# A helical minibinder against a FlgN family protein

Our target was a FlgN family protein from Dethiosulfovibrio, or possibly one domain of it. The site was a long, mostly helical surface, with hydrophobic patches bordered by charged residues and a loop near the C-terminus.

The target sequence: MWSSEIVGVIERQTEAIHRVLSVVVKQREALKEGRLELLKDLLKDMDQAHQEAITAESMRIQVVNKIAESRKCSPTLNELAASGTLEESEAMLKAGKALRAAVESARSEMALLNSLVEENKALNDMLIDEWRRLGGNQSLSSLDLKG

We began with a 72-residue minibinder of two helices, the first of which ran along the site.

The starting binder: EEEEEDDDDVSKLLRKLLMEEKIVSLFLILIILLLDNGDDDDDDDDDKKKKMKEIKKEYKEVMKEYEKEKKQ

A model of the two together, with the target as the first chain:
């Protein structure tokens, strides 16, 4: 019972990250095709997906802390898994692995979107100039999306 | 070889992802403002400047937190 609650909050967070990933893919396609009105709509979708991901993380942290306190262990997935049966441990660790994979996929797709911008020299030059006017000294390439 | 990495590492990676996504979203908003100005030239340039200032403010806040997270 307690382990399925842990798995549940992790799976909901994975679903939220998959929604972020789905929107990033669509944003990249919209930008590639120059469909700016679609891109505006996708930014609204992303704001919703972002908020859902924050909410899912808050819930996961709350549930993990509650159960870890009850089981008198550190509030980490590894400690919770170590305190359960083999089946409970496998289910929880599998869920955590799926969440990590979803996060890495979303970051990989954002790197592809960034690469599309950087490959368009004229757009990139305009963005660099305007970004500097806003007081930013960094481009998107300064983000650690691959590492 | 996929060693167990605890969920503290996943939580850190997730927070980093969400900050990176916010930065990318701000960049896309900037792209739209720069490329979409031809059809709305009759509008007040002050509205564009106001949006640019809001982007700058939000960017600075997110980057401050992102750099802090990156150093941990």
């Amino acid at each position: 019972m307690w382990s399925s609650e842990i798995v549940g909050v992790i799976e909901r967070q994975t679903e939220a990250i998959h929604r972020v990933l789905s929107v990033v893919v669509k944003q990249r396609e919209a930008l590639k095709e120059g469909r700016l009105e679609l891109l505006k709509d996708l930014l609204k979708d992303m704001d919703q997906a972002h908020q859902e991901a924050i909410t899912a993380e808050s819930m996961r942290i709350q549930v993990v802390n509650k159960i870890a306190e009850s089981r008198k262990c550190s509030p980490t997935l590894n400690e919770l898994a170590a305190s359960g049966t083999l089946e409970e441990s496998e289910a929880m660790l599998k869920a955590g692995k799926a969440l990590r994979a979803a996060v890495e996929s979303a970051r990989s797709e954002m790197a592809l979107l960034n690469s599309l911008v950087e490959e368009n020299k004229a757009l990139n030059d305009m963005l660099i100039d305007e970004w500097r006017r806003l007081g930013g000294n960094q481009s998107l390439s300064s983000l650690d999306l691959k590492g | 070889e996929e060693e167990e990495e605890d969920d503290d590492d996943v939580s850190k990676l997730l927070r980093k992802l969400l900050m990176e996504e916010k930065i990318v979203s701000l960049f896309l908003i900037l792209i739209i403002l720069l490329l979409d100005n031809g059809d709305d030239d009759d509008d007040d340039d002050d509205d564009k400047k106001k949006k640019m200032k809001e982007i700058k403010k939000e960017y600075k806040e997110v980057m401050k937190e992102y750099e802090k997270e990156k150093k941990q």

All the structures and binding effects here were predicted by computation, not measured in a laboratory. Changes always refer to the binder, and each candidate was built on the best design so far, initially the starting one.

## D7L and L28S

Together, D7L and L28S were a large predicted loss for binding. In the first helix, D7 had hydrogen-bonded to the backbone of target L77; leucine lay against L77 and bonded through its own backbone to target R60. L28 had nestled among target Q27, L39, L43 and L113, whereas serine met only target L31, and the binder shifted. A small polar residue probably left that pocket underfilled, though either change could have contributed.

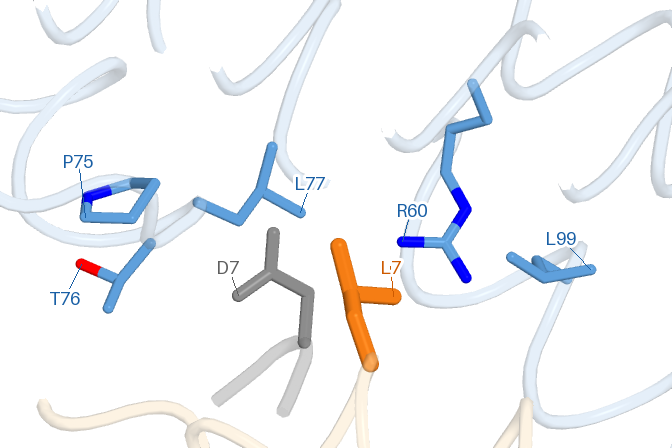
D7L near target R60, T76 and L77, with the old side chain gray, the new one orange and target residues blue. The close-ups each come from a single predicted structure, whose polar contacts are dashed; a bond that most other predictions lack is treated as absent in the text.

## K16R and E67N

The K16R, E67N variant was predicted to bind about as tightly as the best design so far. K16 had sat near the like-charged target R107, and arginine, still positive, only grazed it. Position 67, in the second helix, made no lasting contact either way.

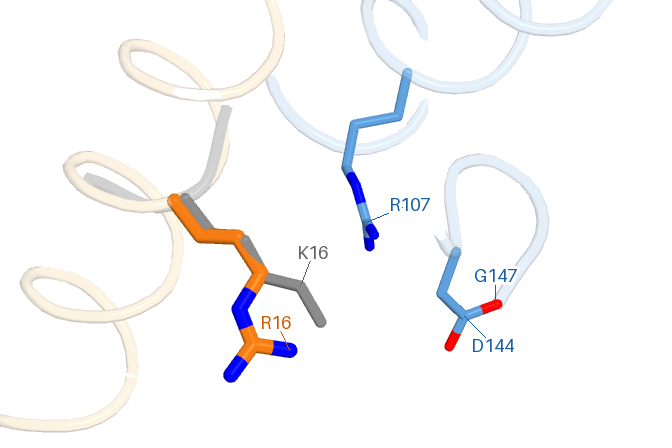
K16R with target R107, D144 and G147.

## V10D, S11M and E20P

Honestly, V10D, S11M and E20P looked like a big step backward in the model. V10 had touched target L99, S11 had hydrogen-bonded to target R60, and E20 had formed a salt bridge with target R107. All of that vanished as the binder adopted a different pose. A charge facing leucine and a helix-disrupting proline were both plausible causes.

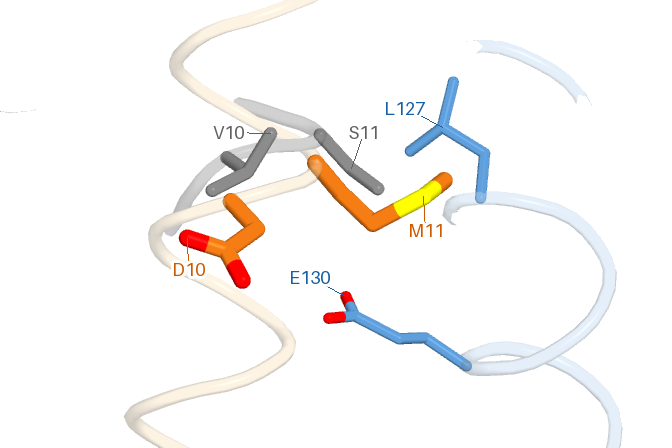
V10D and S11M, with the old binder laid onto the new pose and target L127 and E130 drawn.

## L13P and V24A

For L13P with V24A, the prediction was no real change from the best design so far. L13 had rested on target V103, which proline merely brushed. Valine and alanine at 24 both skimmed target M110. Apparently neither original side chain was essential, and this point in the helix could accommodate proline.

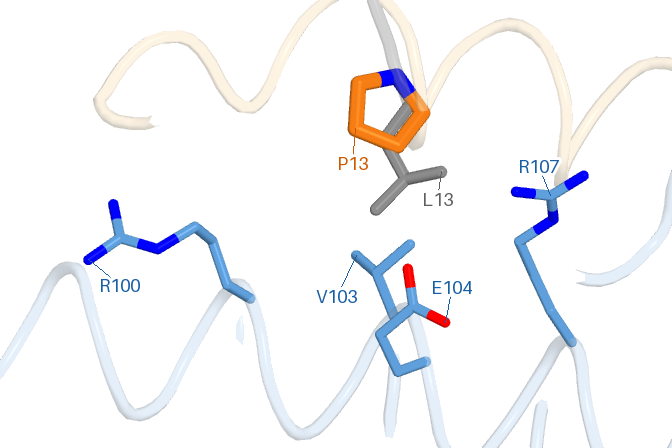
L13P beside target R100, V103, E104 and R107.

## E20R, L34M and K56F

With E20R, L34M and K56F, estimated affinity stayed close to that of the best design so far. R20 gave up the salt bridge to target R107 but hydrogen-bonded to target N114. M34 kept leucine's contacts with target M126, L127 and E130. In the second helix, F56 reached beyond target L134 to W131 and L143. The binder shifted, and gains may have offset losses.

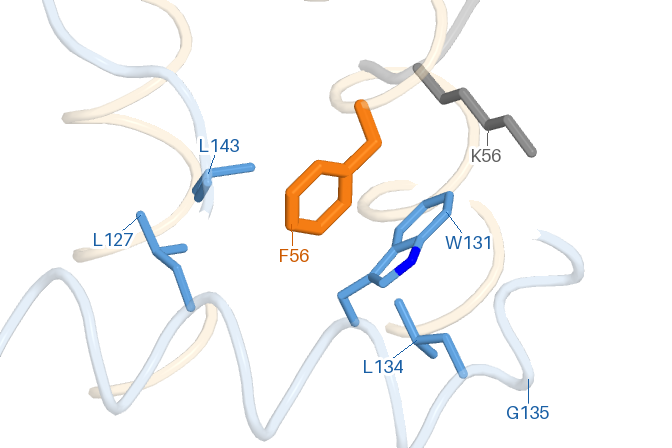
K56F with target W131, L134 and L143.

## L18F and I32F

L18F and I32F together were predicted to be binding-neutral. F18 added target I54 to leucine's partners, H50 and A53, while F32 added target L36 and L43 to isoleucine's L39 and K40. But the binder moved, and its L28 lost target Q27 and L113, perhaps cancelling the benefit of the larger rings.

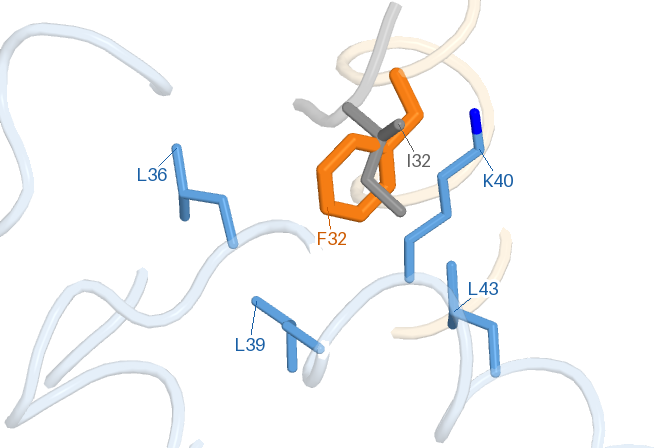
I32F among target L36, L39, K40 and L43.

## D8I, K22L and Y66D

The D8I, K22L and Y66D variant was expected to bind less tightly than the best design so far. I8 left target T76 as the binder shifted. L22 still met target H50 but could not form lysine's salt bridge to D47. D66 lost tyrosine's hydrogen bond to the backbone of target D144. Losing these polar links may explain the decline.

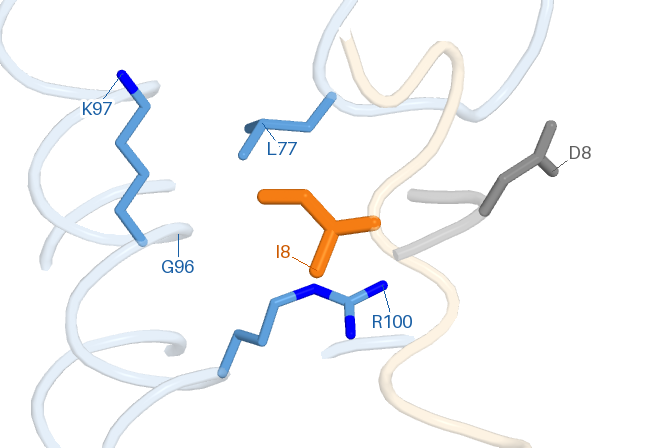
D8I near target L77 and R100, with the old binder laid onto the new pose.

## L30R and Y59H

In the model, L30R with Y59H looked like a step backward. L30 had lain against target L127 and E130, and Y59, from the second helix, against target W131. Neither replacement held a lasting contact, and the binder shifted. This largely hydrophobic patch probably suited the more polar side chains poorly.

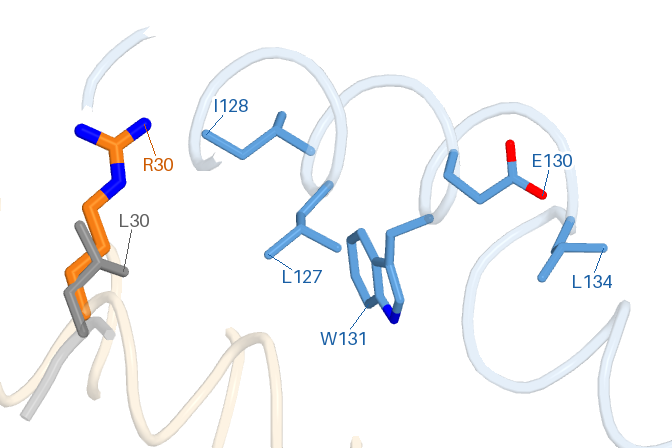
L30R with target L127, E130 and W131.

## L18F and L30H

Pairing L18F with L30H gave a large predicted regression. F18 again reached target I54, while H30 abandoned target L127 and E130 and only brushed K121. Binder L34 also lost target E130. Since L18F had been tolerated alongside I32F, suspicion fell on position 30, where both polar replacements had accompanied losses.

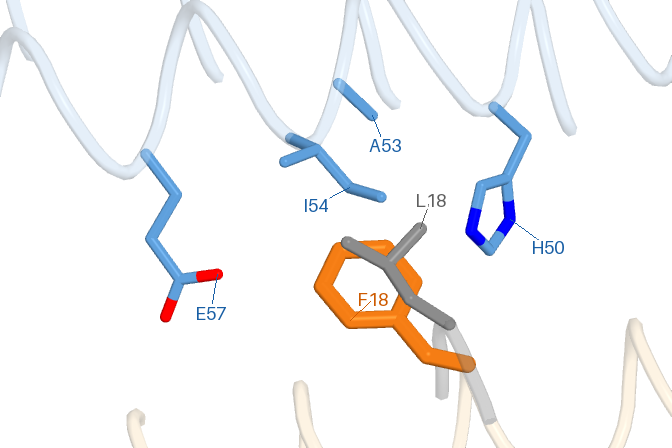
L18F beside target H50, A53, I54 and E57.

## D6M, I23L and L28Y

Estimated affinity with D6M, I23L and L28Y was lower than that of the best design so far. M6 found target L77 and G96, where aspartate had made no lasting contact, but L23 lost isoleucine's hold on target L143. Y28 kept target L39 and traded Q27, L43 and L113 for L31 and V117 as the binder shifted. Neither serine nor tyrosine had reproduced leucine's fit, suggesting a pocket selective for shape.

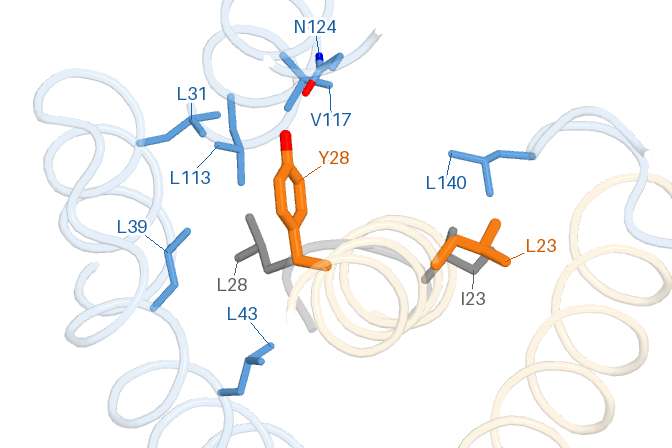
L28Y and I23L with target L31, L39, L43, L113, V117 and L140.

## E4P, L14I and I55L

E4P, L14I and I55L came out as neutral for predicted binding. Position 4 stayed clear of the target. I14 kept target Q13 and E57 while exchanging I17 for L99, and L55 settled against target L134, which isoleucine had only skimmed. These swaps seemed to rearrange the packing without improving it.

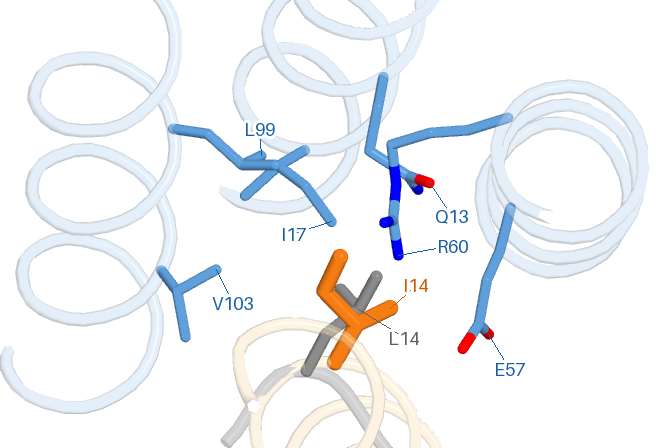
L14I among target Q13, I17, E57 and L99.

## V10L and L14I

The V10L, L14I variant was predicted to bind more tightly than the best design so far. The longer L10 retained target L99 and reached R100. I14 added target L99 while keeping Q13, I17 and E57, and binder L18 gained target I54. Fuller hydrophobic packing around L99 was a likely reason. L14I had appeared in a neutral candidate, hinting that L10 mattered, but V10L was never tested alone. Both changes were carried forward in the new best design so far.

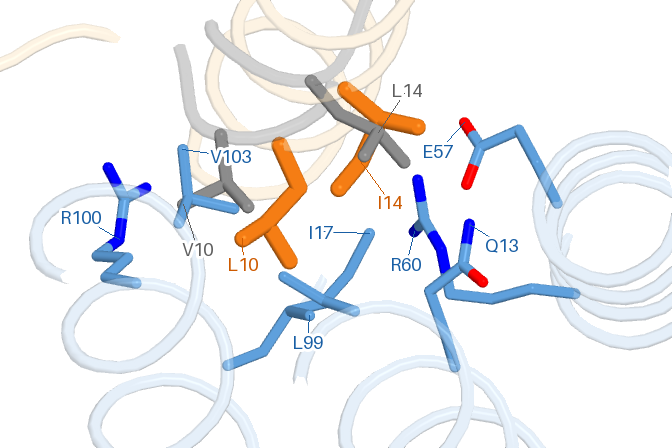
L14I and V10L with target Q13, I17, E57, L99 and R100.

## L18F and I31A

L18F with I31A looked like a setback in the model. F18 added target E57 to its neighbors. I31 had touched target L31, L123 and L127, but alanine retained only L127, and binder L28 lost target L39. Shrinking a side chain in this leucine cluster may have cost packing, although the ring at 18 could also have been responsible.

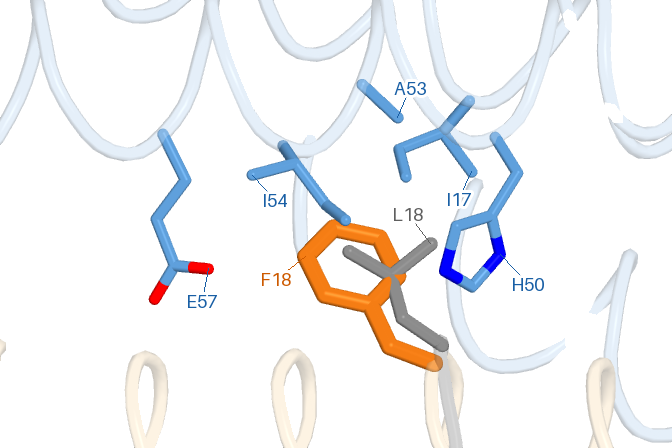
L18F with target H50, A53, I54 and E57.

## I31A, I32F and L34I

For I31A, I32F and L34I, predicted binding was essentially unchanged from the best design so far. A31 again kept only target L127, F32 again extended to target L36 and L43, and I34 preserved leucine's contacts. So alanine at 31 was tolerable in some company, perhaps because the neighboring phenylalanine compensated.

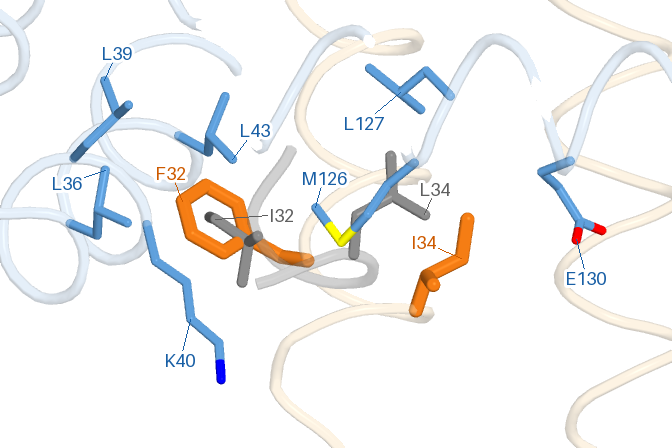
I32F and L34I with target L36, L39, L43, M126, L127 and E130.

## L13Q, I23M and I29K

With L13Q, I23M and I29K, estimated affinity was higher than that of the best design so far. Binder L13, by then resting on target R100, became a glutamine that grazed target V103, E104 and R107. M23 kept target L143, and K29 kept target L43, as lysine's long hydrocarbon stem allows. Elsewhere, binder K56 gained target W131 and a hydrogen bond to the backbone of E130. That may have helped, but the changed residues' own contacts did not explain the gain. All three changes were carried forward.

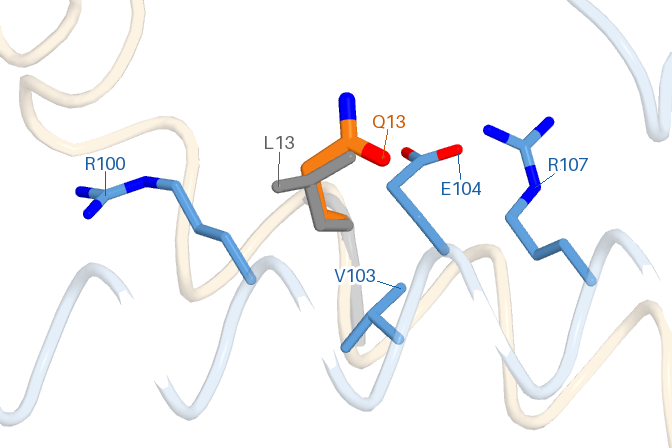
L13Q beside target R100, V103, E104 and R107.

## D8W and M23E

D8W and M23E were a large predicted loss for binding. D8 had by then only brushed target T76, and tryptophan made no lasting contact. E23 still lay against target L143, putting a charge beside a hydrophobic residue, and binder K56 lost its hydrogen bond to target E130. That mismatch was a plausible cause, though both replacements of D8 had also come with losses.

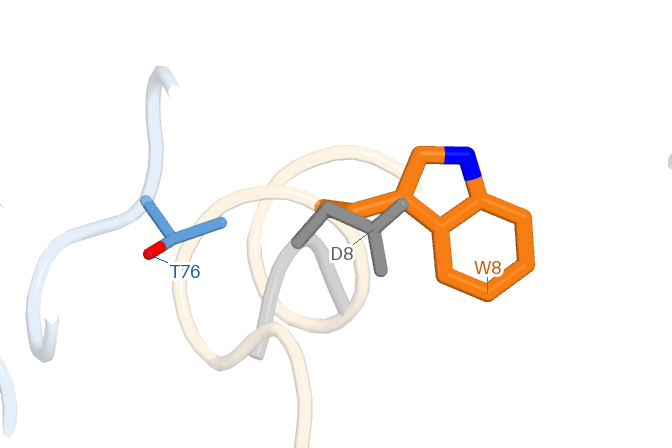
D8W with target T76.

## What this target wants from a binder

The best design overall carried V10L, L13Q, L14I, I23M and I29K. It was predicted to bind better than the starting design, with a confidently modelled interface.

Its sequence: EEEEEDDDDLSKQIRKLLMEEKMVSLFLKLIILLLDNGDDDDDDDDDKKKKMKEIKKEYKEVMKEYEKEKKQ

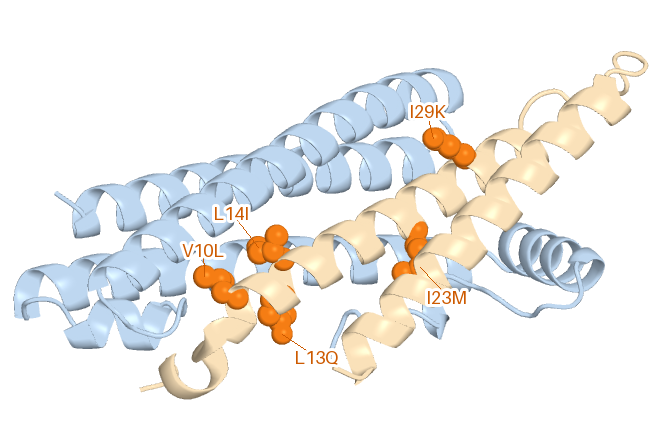
The whole final complex, with the target pale blue, the binder pale orange and side chains that differ from the start as orange spheres.

Most of the interface lay along the binder's first helix, where the predictions favored a stripe of aliphatic side chains. L10 and I14 covered target L99, L17 met target I17 and V103, and L18 met target H50 and A53. Farther along, they favored leucine at 28 for the pocket around target L39, L43 and L113, leucine at 30 against target L127, and methionine or the original isoleucine at 23 against target L143. Binder F27 and L35 added hydrophobic contacts but were never varied.

Polar partners bordered that stripe: binder S11 with target R60, E20 with target R107, E21 with target H50, and D36 with target K40. From the second helix, K56 and Y59 lay against target W131. The predictions allowed glutamine at 13, lysine at 29, phenylalanine at 32, and methionine or isoleucine at 34.

They argued against acidic residues at 10 or 23, polar residues at 30, serine or tyrosine at 28, proline at 20, and hydrophobic replacements for D8. Because every candidate combined changes, these preferences remain inferences. Overall, the predictions favored closely fitting hydrophobic side chains with their polar neighbors preserved, and extra bulk did not reliably help.